A tryptophan in a surface loop marks the site studied here, on a bacterial cytotoxin from Thermodesulfobacteriota (the sequence may be just one domain). The binder is a helical minibinder of 90 residues.

Target: MKHRFTRRFEKAYARLPEDVKGLFDKKLNQFLQNPWYPSFRTKRIRSTGNVWEARLTKKYRFTFEINQDVIIFRNIGSHDIIDGEKD

Starting binder: DEDLDEDERAMARAIVTFGLKQAQEIAAKLDKPETKRVLRRERKRWKKLFDENLKELDDLDDPEEARSYKRIYRIAFRILMKILRELEAQ

Structure prediction before any mutation:
Amino acid sequence: MKHRFTRRFEKAYARLPEDVKGLFDKKLNQFLQNPWYPSFRTKRIRSTGNVWEARLTKKYRFTFEINQDVIIFRNIGSHDIIDGEKD
Amino acid sequence: DEDLDEDERAMARAIVTFGLKQAQEIAAKLDKPETKRVLRRERKRWKKLFDENLKELDDLDDPEEARSYKRIYRIAFRILMKILRELEAQ
């Protein structure tokens, strides 16, 4: 699965604790092969057309959209990022 | 078909679209007699992912959430498997 990171995601990723960065990097290929794996708890964000959330840890989430054959990673951080996707 | 709410239907559609798009890319890049073999392999791969997802639902701590994912996966994978079999038969 092809993927891209938005500038917003890159800035948010840079501010994460190093252990959280490492965890995301470790899980990235798993996610790209099976975004629907149950531990990711993948859900569409209500009131958005095509923005999804996934769980990295109890505290950390990331958001993405699927555009044809590309996953576009939009943001990563605490649960608060979900509200930021709801314009 | 099933008693899916709007969010559950959106996820089922996303799973089907995700799998279908991958299969279409395979078909578009292969003009060989090997297309059937590759599509059969893709169908088997999705079946394995489906079985793994169902197995892992037993580890979720919220039974209602697990039932919701189960409904989604059953419908989405049934549809995707049907489409992949039809593509393989062409």
């Amino acid at each position: 699965m092809k993927h891209r990171f938005t500038r917003r995601f890159e800035k948010a990723y840079a501010r994460l604790p190093e252990d959280v960065k490492g965890l995301f990097d470790k899980k990235l290929n798993q996610f790209l092969q099976n975004p629907w794996y149950p531990s990711f708890r993948t859900k569409r964000i209500r009131s958005t057309g095509n923005v999804w959330e996934a769980r990295l840890t109890k505290k950390y989430r990331f958001t993405f959209e699927i555009n044809q054959d590309v996953i576009i990673f939009r943001n990563i951080g605490s649960h608060d990022i979900i509200d930021g996707e709801k314009d | 078909d099933e008693d899916l709410d709007e969010d559950e239907r959106a996820m089922a559609r996303a799973i089907v679209t995700f799998g279908l798009k991958q299969a279409q890319e395979i078909a578009a890049k292969l003009d060989k007699p090997e297309t059937k073999r590759v599509l059969r392999r893709e169908r088997k791969r999705w079946k394995k992912l489906f079985d793994e997802n169902l197995k892992e639902l037993d580890d979720l701590d919220d039974p209602e959430e697990a039932r919701s994912y189960k409904r989604i996966y059953r419908i989405a994978f049934r549809i995707l498997m049907k489409i992949l079999r039809e593509l393989e038969a062409q």

Every structure and outcome here is computed, with effects judged by comparing predicted interfaces, and nothing is measured.

At the start, the binder's first helix lies across the target's Trp36 and Trp52, its second follows the loop from Asn34 to Pro38, and its third reaches Arg41. Each trial edits the binder and is compared with the best design so far.

Is E25V+I72V predicted to strengthen or weaken binding?

Result: Predicted to strengthen it, so both edits stay. The binder's Glu25 sits close to the target's Asp69, like charge beside like. Valine keeps the packing without the charge, plausibly relieving repulsion. Position 72 makes no steady target contact either way, but the pairing leaves the credit unassigned.

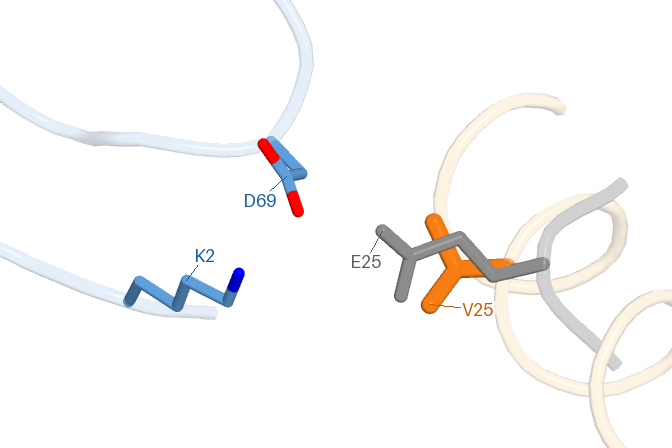
E25V near the target's Lys2 and Asp69, with the old side chain gray, the new one orange and target residues blue. Each close-up shows one of several predicted models, with close polar atoms joined by dashes; the text follows the consensus of the predictions, so the two can differ.

Does F18V leave the target more firmly bound in the model?

Result: Yes, more firmly, and it is carried forward. In the first helix, Phe18 touches the target's Met1, Pro35, Ile66 and Ile71, while valine keeps only Met1. Elsewhere, the binder's Lys21 gains a hydrogen bond to the target's Gln68 and its Leu60 meets Pro38, while other packing is lost. The smaller side chain may let the binder settle differently.

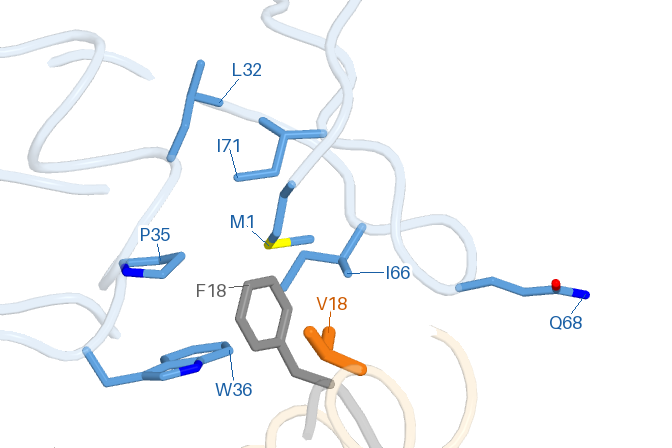
F18V with the target's Met1, Pro35, Trp36, Ile66 and Ile71.

Does Q22Y+L49N reduce predicted affinity?

Result: Yes, sharply, and the model can no longer place the binder reliably. The binder's Gln22 only grazes the target's Met1 and Asp69, while Leu49 rests on the target's Asn34. Added bulk at the first position or lost hydrophobic packing at the second could be responsible.

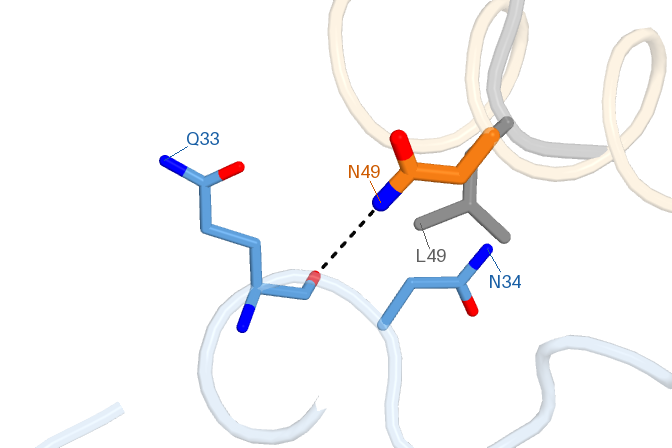
L49N beside the target's Gln33 and Asn34.

E6A+Y69W: keep or toss, on predicted binding?

Result: Toss; it worsens greatly, with no dependable binding arrangement. The binder's Glu6 forms a salt bridge with the target's Arg44, and Tyr69 hydrogen-bonds to the backbone of Arg41 and Thr42. Alanine lacks the charge, and the larger tryptophan lacks the hydroxyl.

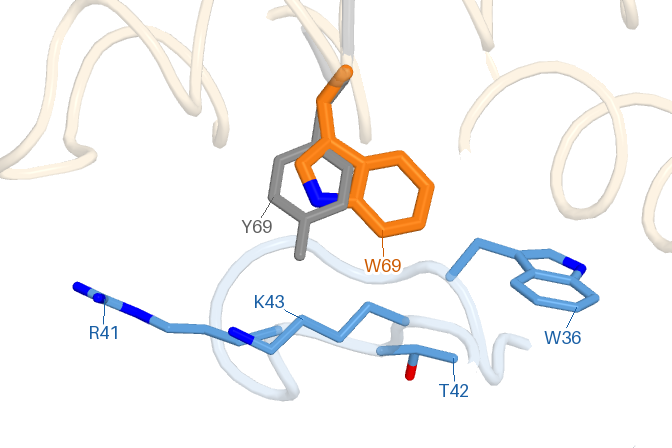
Y69W laid onto the earlier design's pose, near the target's Trp36, Arg41, Thr42 and Lys43.

Should K21T+E52D strengthen or weaken modelled binding?

Result: It is predicted to strengthen it, and both edits are kept. Threonine gives up Lys21's hydrogen bond to the target's Gln68 but still packs against Gln68 and Asp69. The binder's Asp52 brushes the target's Tyr37, where glutamate had no steady contact. These contacts do not explain the gain.

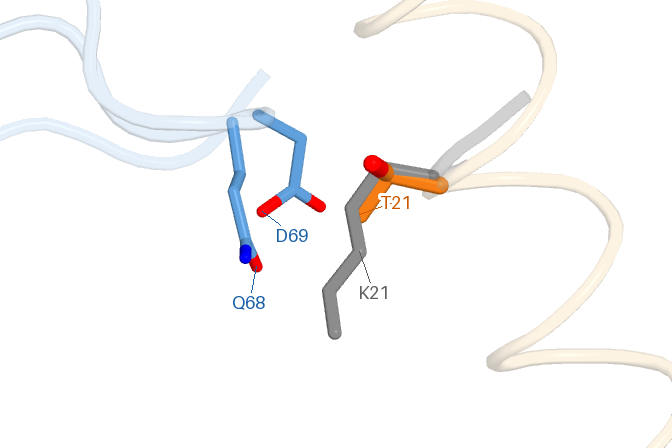
K21T beside the target's Gln68 and Asp69.

With V18F+N53F, is the target expected to be held more firmly?

Result: No, about as firmly, so neither edit is adopted. The binder's Val18 now touches the target's Met1 and Trp36, and phenylalanine adds Asn34 and Pro35. In the second helix, Phe53 packs along Trp36, Tyr37 and Pro38 but lacks Asn53's hydrogen bonds to the target's Asn34 and Trp36 backbone. Extra packing may offset the lost bonds.

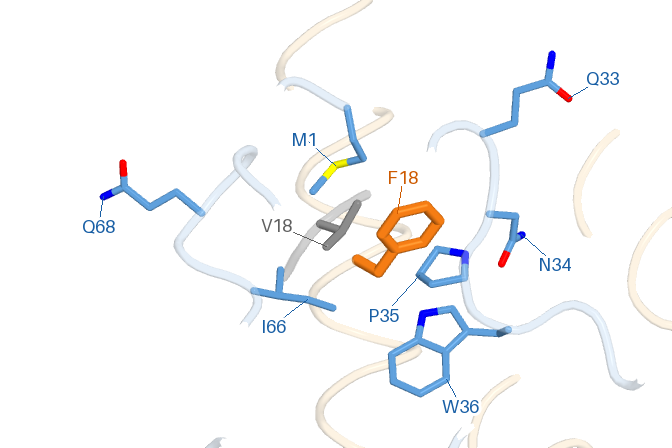
V18F with the target's Met1, Asn34, Pro35 and Trp36.

Does N53M lower the computed affinity?

Result: Yes, it lowers it. Methionine packs on the target's Trp36 and Pro38 but makes neither of asparagine's hydrogen bonds, and the binder's Leu49 loses touch with the target's Asn34. A flexible hydrophobic chain seems a poor substitute for the amide.

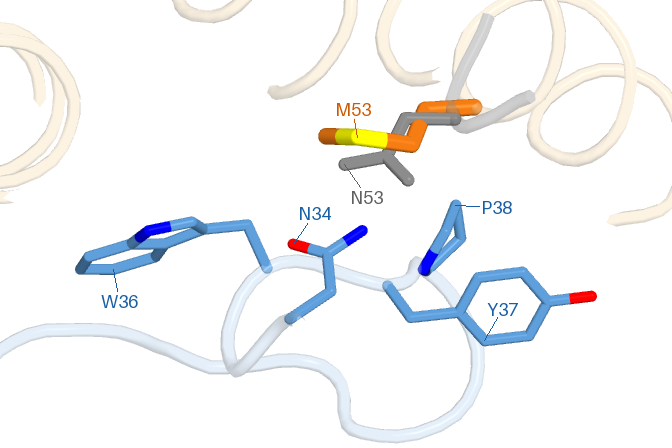
N53M against the target's Asn34, Trp36, Tyr37 and Pro38.

Is A14N+Q22N one to keep or toss?

Result: Toss; predicted binding is far worse and the binder's placement becomes uncertain. Its Ala14 lies against the target's Trp52, where a larger polar group may not fit. Gln22 is peripheral, yet both pairs that alter it fare badly, so it cannot be cleared.

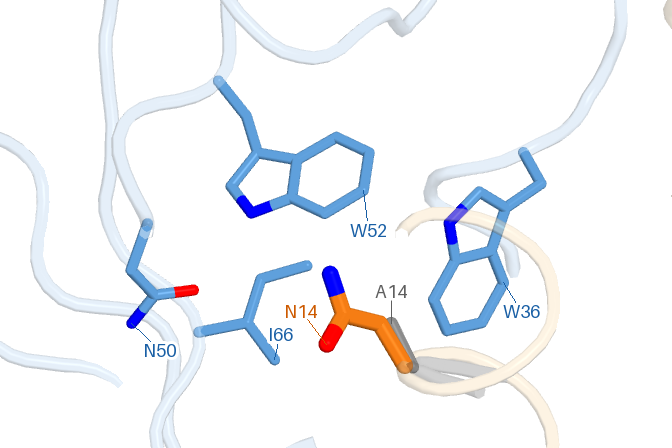
A14N laid onto the earlier design's pose, near the target's Trp36, Trp52 and Ile66.

Which way is N53D predicted to move binding?

Result: Toward much weaker binding. Aspartate keeps the hydrogen bond to the target's Asn34 and the packing on Tyr37 and Pro38, but loses the bond to the Trp36 backbone. It has asparagine's shape without its hydrogen-bond donor, and partly burying its charge is probably costly too.

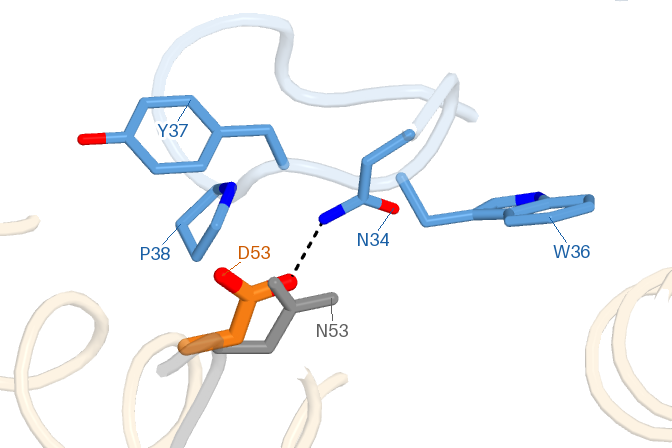
N53D with the target's Asn34, Trp36, Tyr37 and Pro38.

Would E6Q+V18R give a firmer predicted hold on the target?

Result: No, a far looser one. The binder's position 6 only skims the target's Arg44, before and after. Arg18 keeps valine's contacts with the target's Met1 and Trp36 and adds Ile71, but brings a charge into hydrophobic surroundings. That is the likelier culprit, though it is not tested alone.

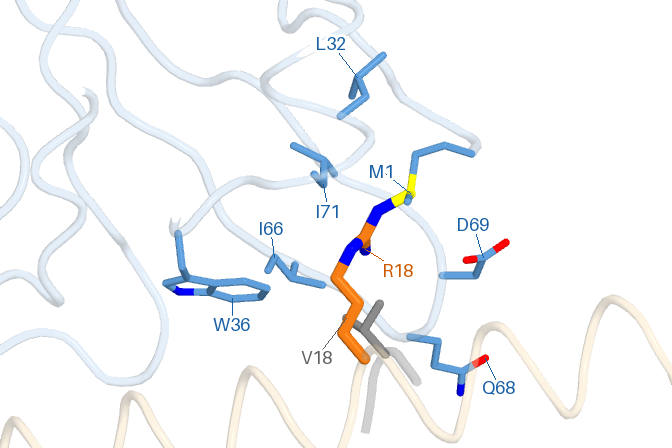
V18R among the target's Met1, Trp36, Ile66 and Ile71.

Is A10I+E65D expected to reduce affinity?

Result: Yes, it is. Isoleucine touches the target's Arg44 and Trp52 just as the binder's Ala10 does. In the third helix, Glu65 forms a salt bridge with the target's Arg41, which the shorter aspartate hardly reaches. Side-chain length may matter here as well as charge.

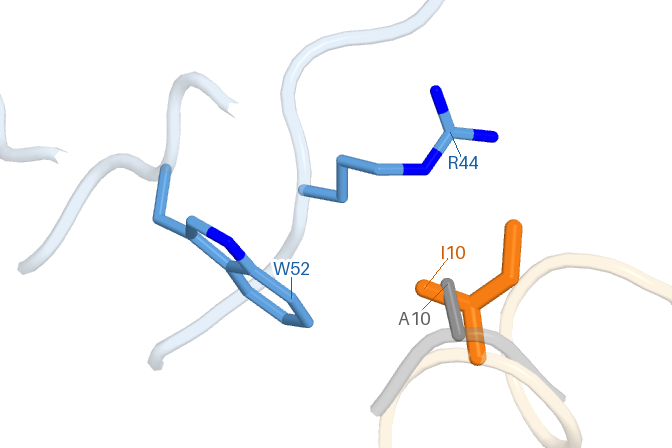
A10I beside the target's Arg44 and Trp52.

M11Q: keep or toss, going by the prediction?

Result: Toss; modelled binding worsens. The binder's Met11 packs against the target's Trp36 and Trp52. Glutamine keeps both contacts and adds a hydrogen bond to the Thr42 backbone, which suggests that the two rings prefer a hydrophobic neighbor even at the price of that bond.

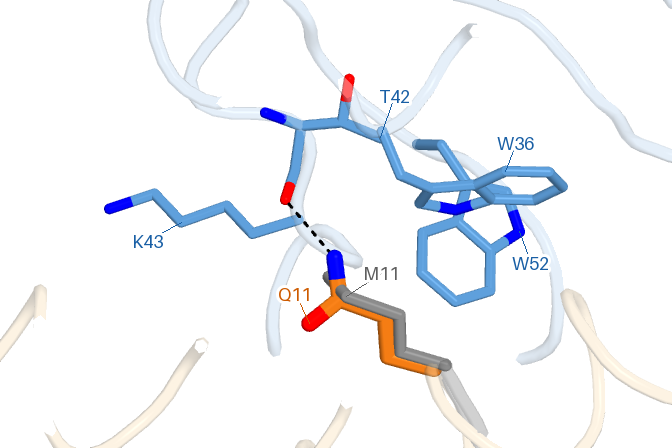
M11Q with the target's Trp36, Thr42, Lys43 and Trp52.

Does L57R+E65F strengthen or weaken predicted binding?

Result: It weakens it greatly. The binder's Leu57 covers the target's Pro38, whereas arginine finds no steady contact, and Leu60 leaves the proline too. Phe65 packs on the target's Arg41 and Lys43 but cannot form a salt bridge. The binder's Tyr69 also loses its bonds to the Arg41 and Thr42 backbone, so several losses may contribute.

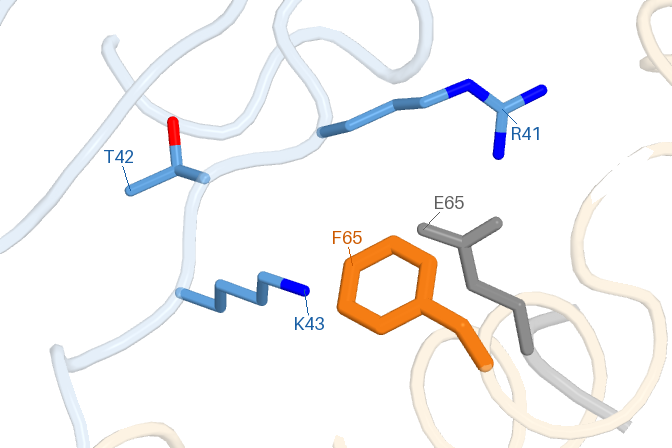
E65F near the target's Arg41, Thr42 and Lys43.

Is the target modelled as more firmly bound after L49Y+D52M?

Result: No, much less firmly. Tyr49 trades leucine's packing on the target's Asn34 for a hydrogen bond to Gln33, and Met52 packs on Tyr37, which aspartate only brushed. The new contacts do not explain the drop, although both pairs that replace the binder's Leu49 do poorly.

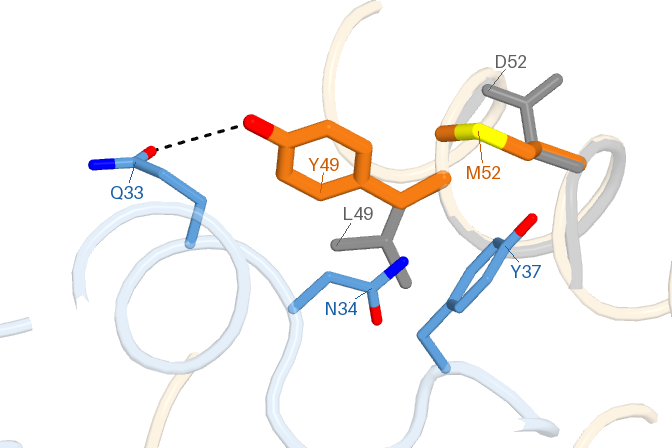
L49Y+D52M along the target's Gln33, Asn34 and Tyr37.

Does A10D+E65S cost predicted affinity?

Result: Yes, it does. Asp10 gains a salt bridge to the target's Arg44, but the binder's Asp7 loses its own and pairs with Lys43 and Arg46 instead. Binder positions 10 and 11 both lose contact with the target's Trp52, and Ser65 scarcely reaches Arg41. The new charge pairs apparently fail to cover these losses.

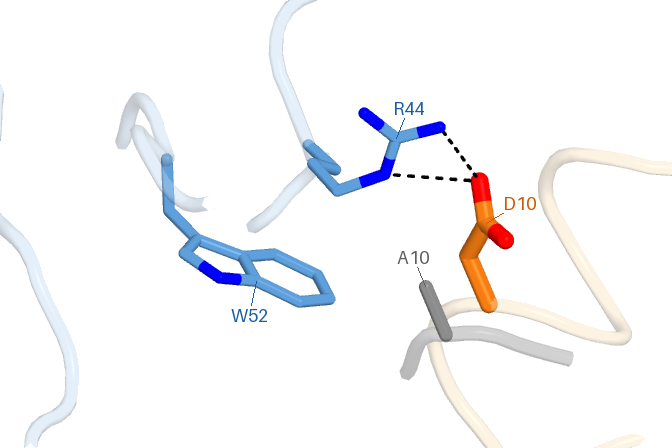
A10D beside the target's Arg44 and Trp52.

Keep or toss A14G+L60E?

Result: Toss; computed binding is far worse, with no trustworthy placement of the binder. Glycine removes the methyl group that meets the target's Trp52 and may loosen the helix. Glutamate puts a charge where the binder's loop residue Leu60 packs on the target's Pro38. Either could do the damage.

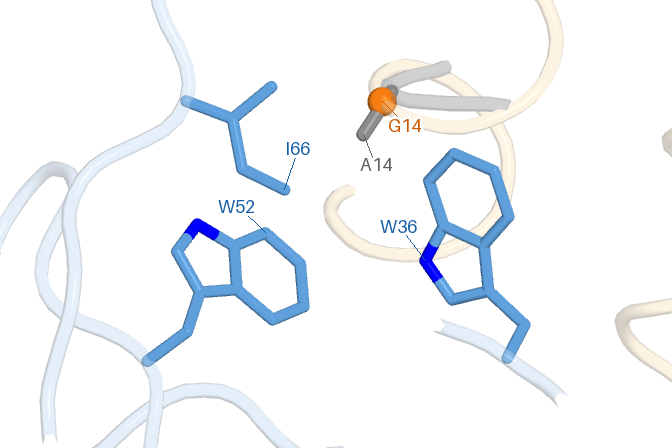
A14G laid onto the earlier design's pose, near the target's Trp36, Trp52 and Ile66.

Is N53K+Y69M predicted to tighten or loosen binding?

Result: To loosen it greatly, leaving the bound arrangement unresolved. The binder's Asn53 and Tyr69 both hydrogen-bond to target backbone, at Trp36 and at Arg41 and Thr42 respectively. Lysine is longer and charged, and methionine has no hydroxyl, so both attachments are probably disturbed.

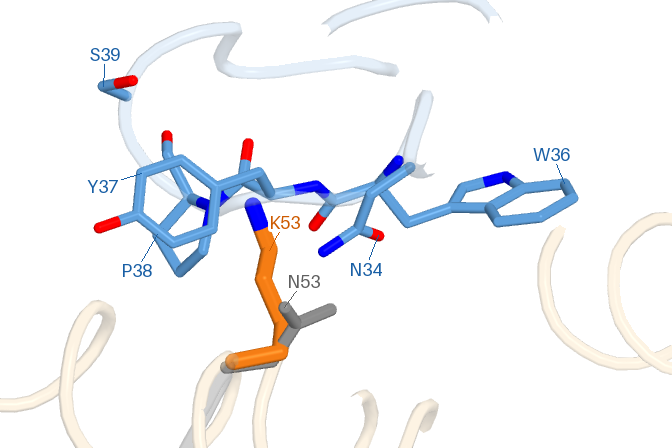
N53K laid onto the earlier design's pose, by the target's Asn34, Trp36, Tyr37 and Pro38.

Does D7L+A10V make for a firmer predicted complex?

Result: No, a much weaker one. Leucine replaces the salt bridge between the binder's Asp7 and the target's Arg44 with packing on Arg46. Val10 keeps alanine's contacts with Arg44 and Trp52. The missing charge is a plausible cause, but valine also suits a helix less well.

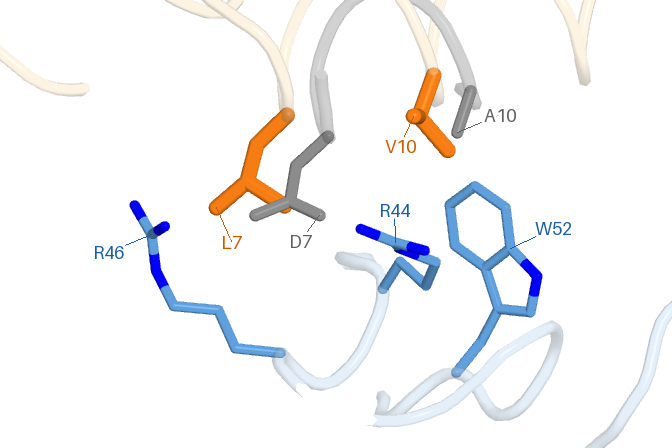
D7L+A10V with the target's Arg44, Arg46 and Trp52.

Does E56A reduce the binder's predicted affinity?

Result: No, it raises it, and the edit is kept. Alanine gives up Glu56's hydrogen bond to the target's Tyr37 while still packing on Tyr37 and Pro38. A small, uncharged, helix-favoring residue may suit these rings better than a carboxylate that must shed water.

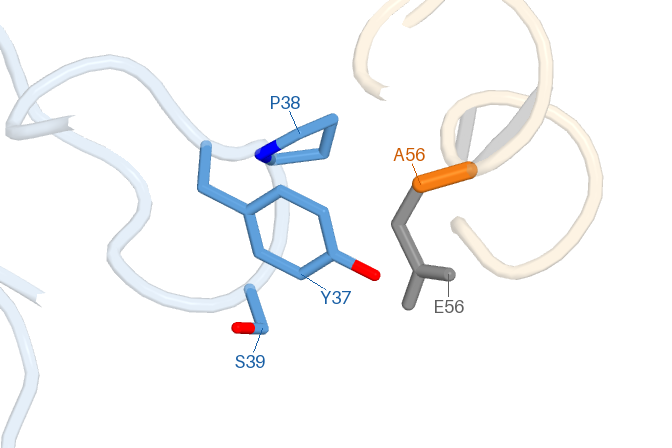
E56A beside the target's Tyr37, Pro38 and Ser39.

The best design overall carries F18V+K21T+E25V+E52D+E56A+I72V. It is predicted to bind far better than the starting design, and its interface is modelled with confidence.

Final binder: DEDLDEDERAMARAIVTVGLTQAQVIAAKLDKPETKRVLRRERKRWKKLFDDNLKALDDLDDPEEARSYKRVYRIAFRILMKILRELEAQ

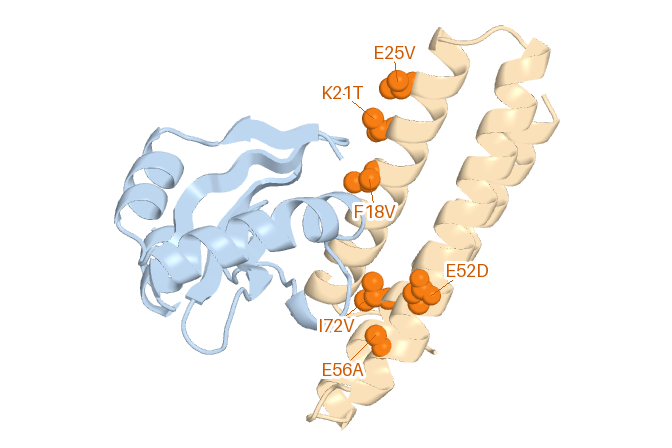
The whole final complex, with the target pale blue, the binder pale orange and side chains that differ from the start as orange spheres.

The predictions favor compact hydrophobic cover for this target's rings: binder Ala10, Met11, Ala14 and Ile15 over Trp36 and Trp52, Val18 by Met1 and Trp36, and Ala56, Leu57 and Leu60 around Pro38, with Leu49 on Asn34. They favor an amide at binder position 53, bonding to the target's Asn34 and Trp36 backbone, and the tyrosines at 69 and 73, which bond to backbone at Thr42 and Trp36. Acidic binder residues should face the arginines, Glu6 and Asp7 toward Arg44 and the long Glu65 toward Arg41, while uncharged Thr21 and Val25 appear to suit the edge near the target's Asp69.

The predictions argue against a charge at binder position 53, a polar residue at 11 and, less certainly because the edits come in pairs, a charge at 18, 57 or 60 or an acid beside the target's Asp69. An extra hydrogen bond or salt bridge is no guarantee of better predicted binding at this site.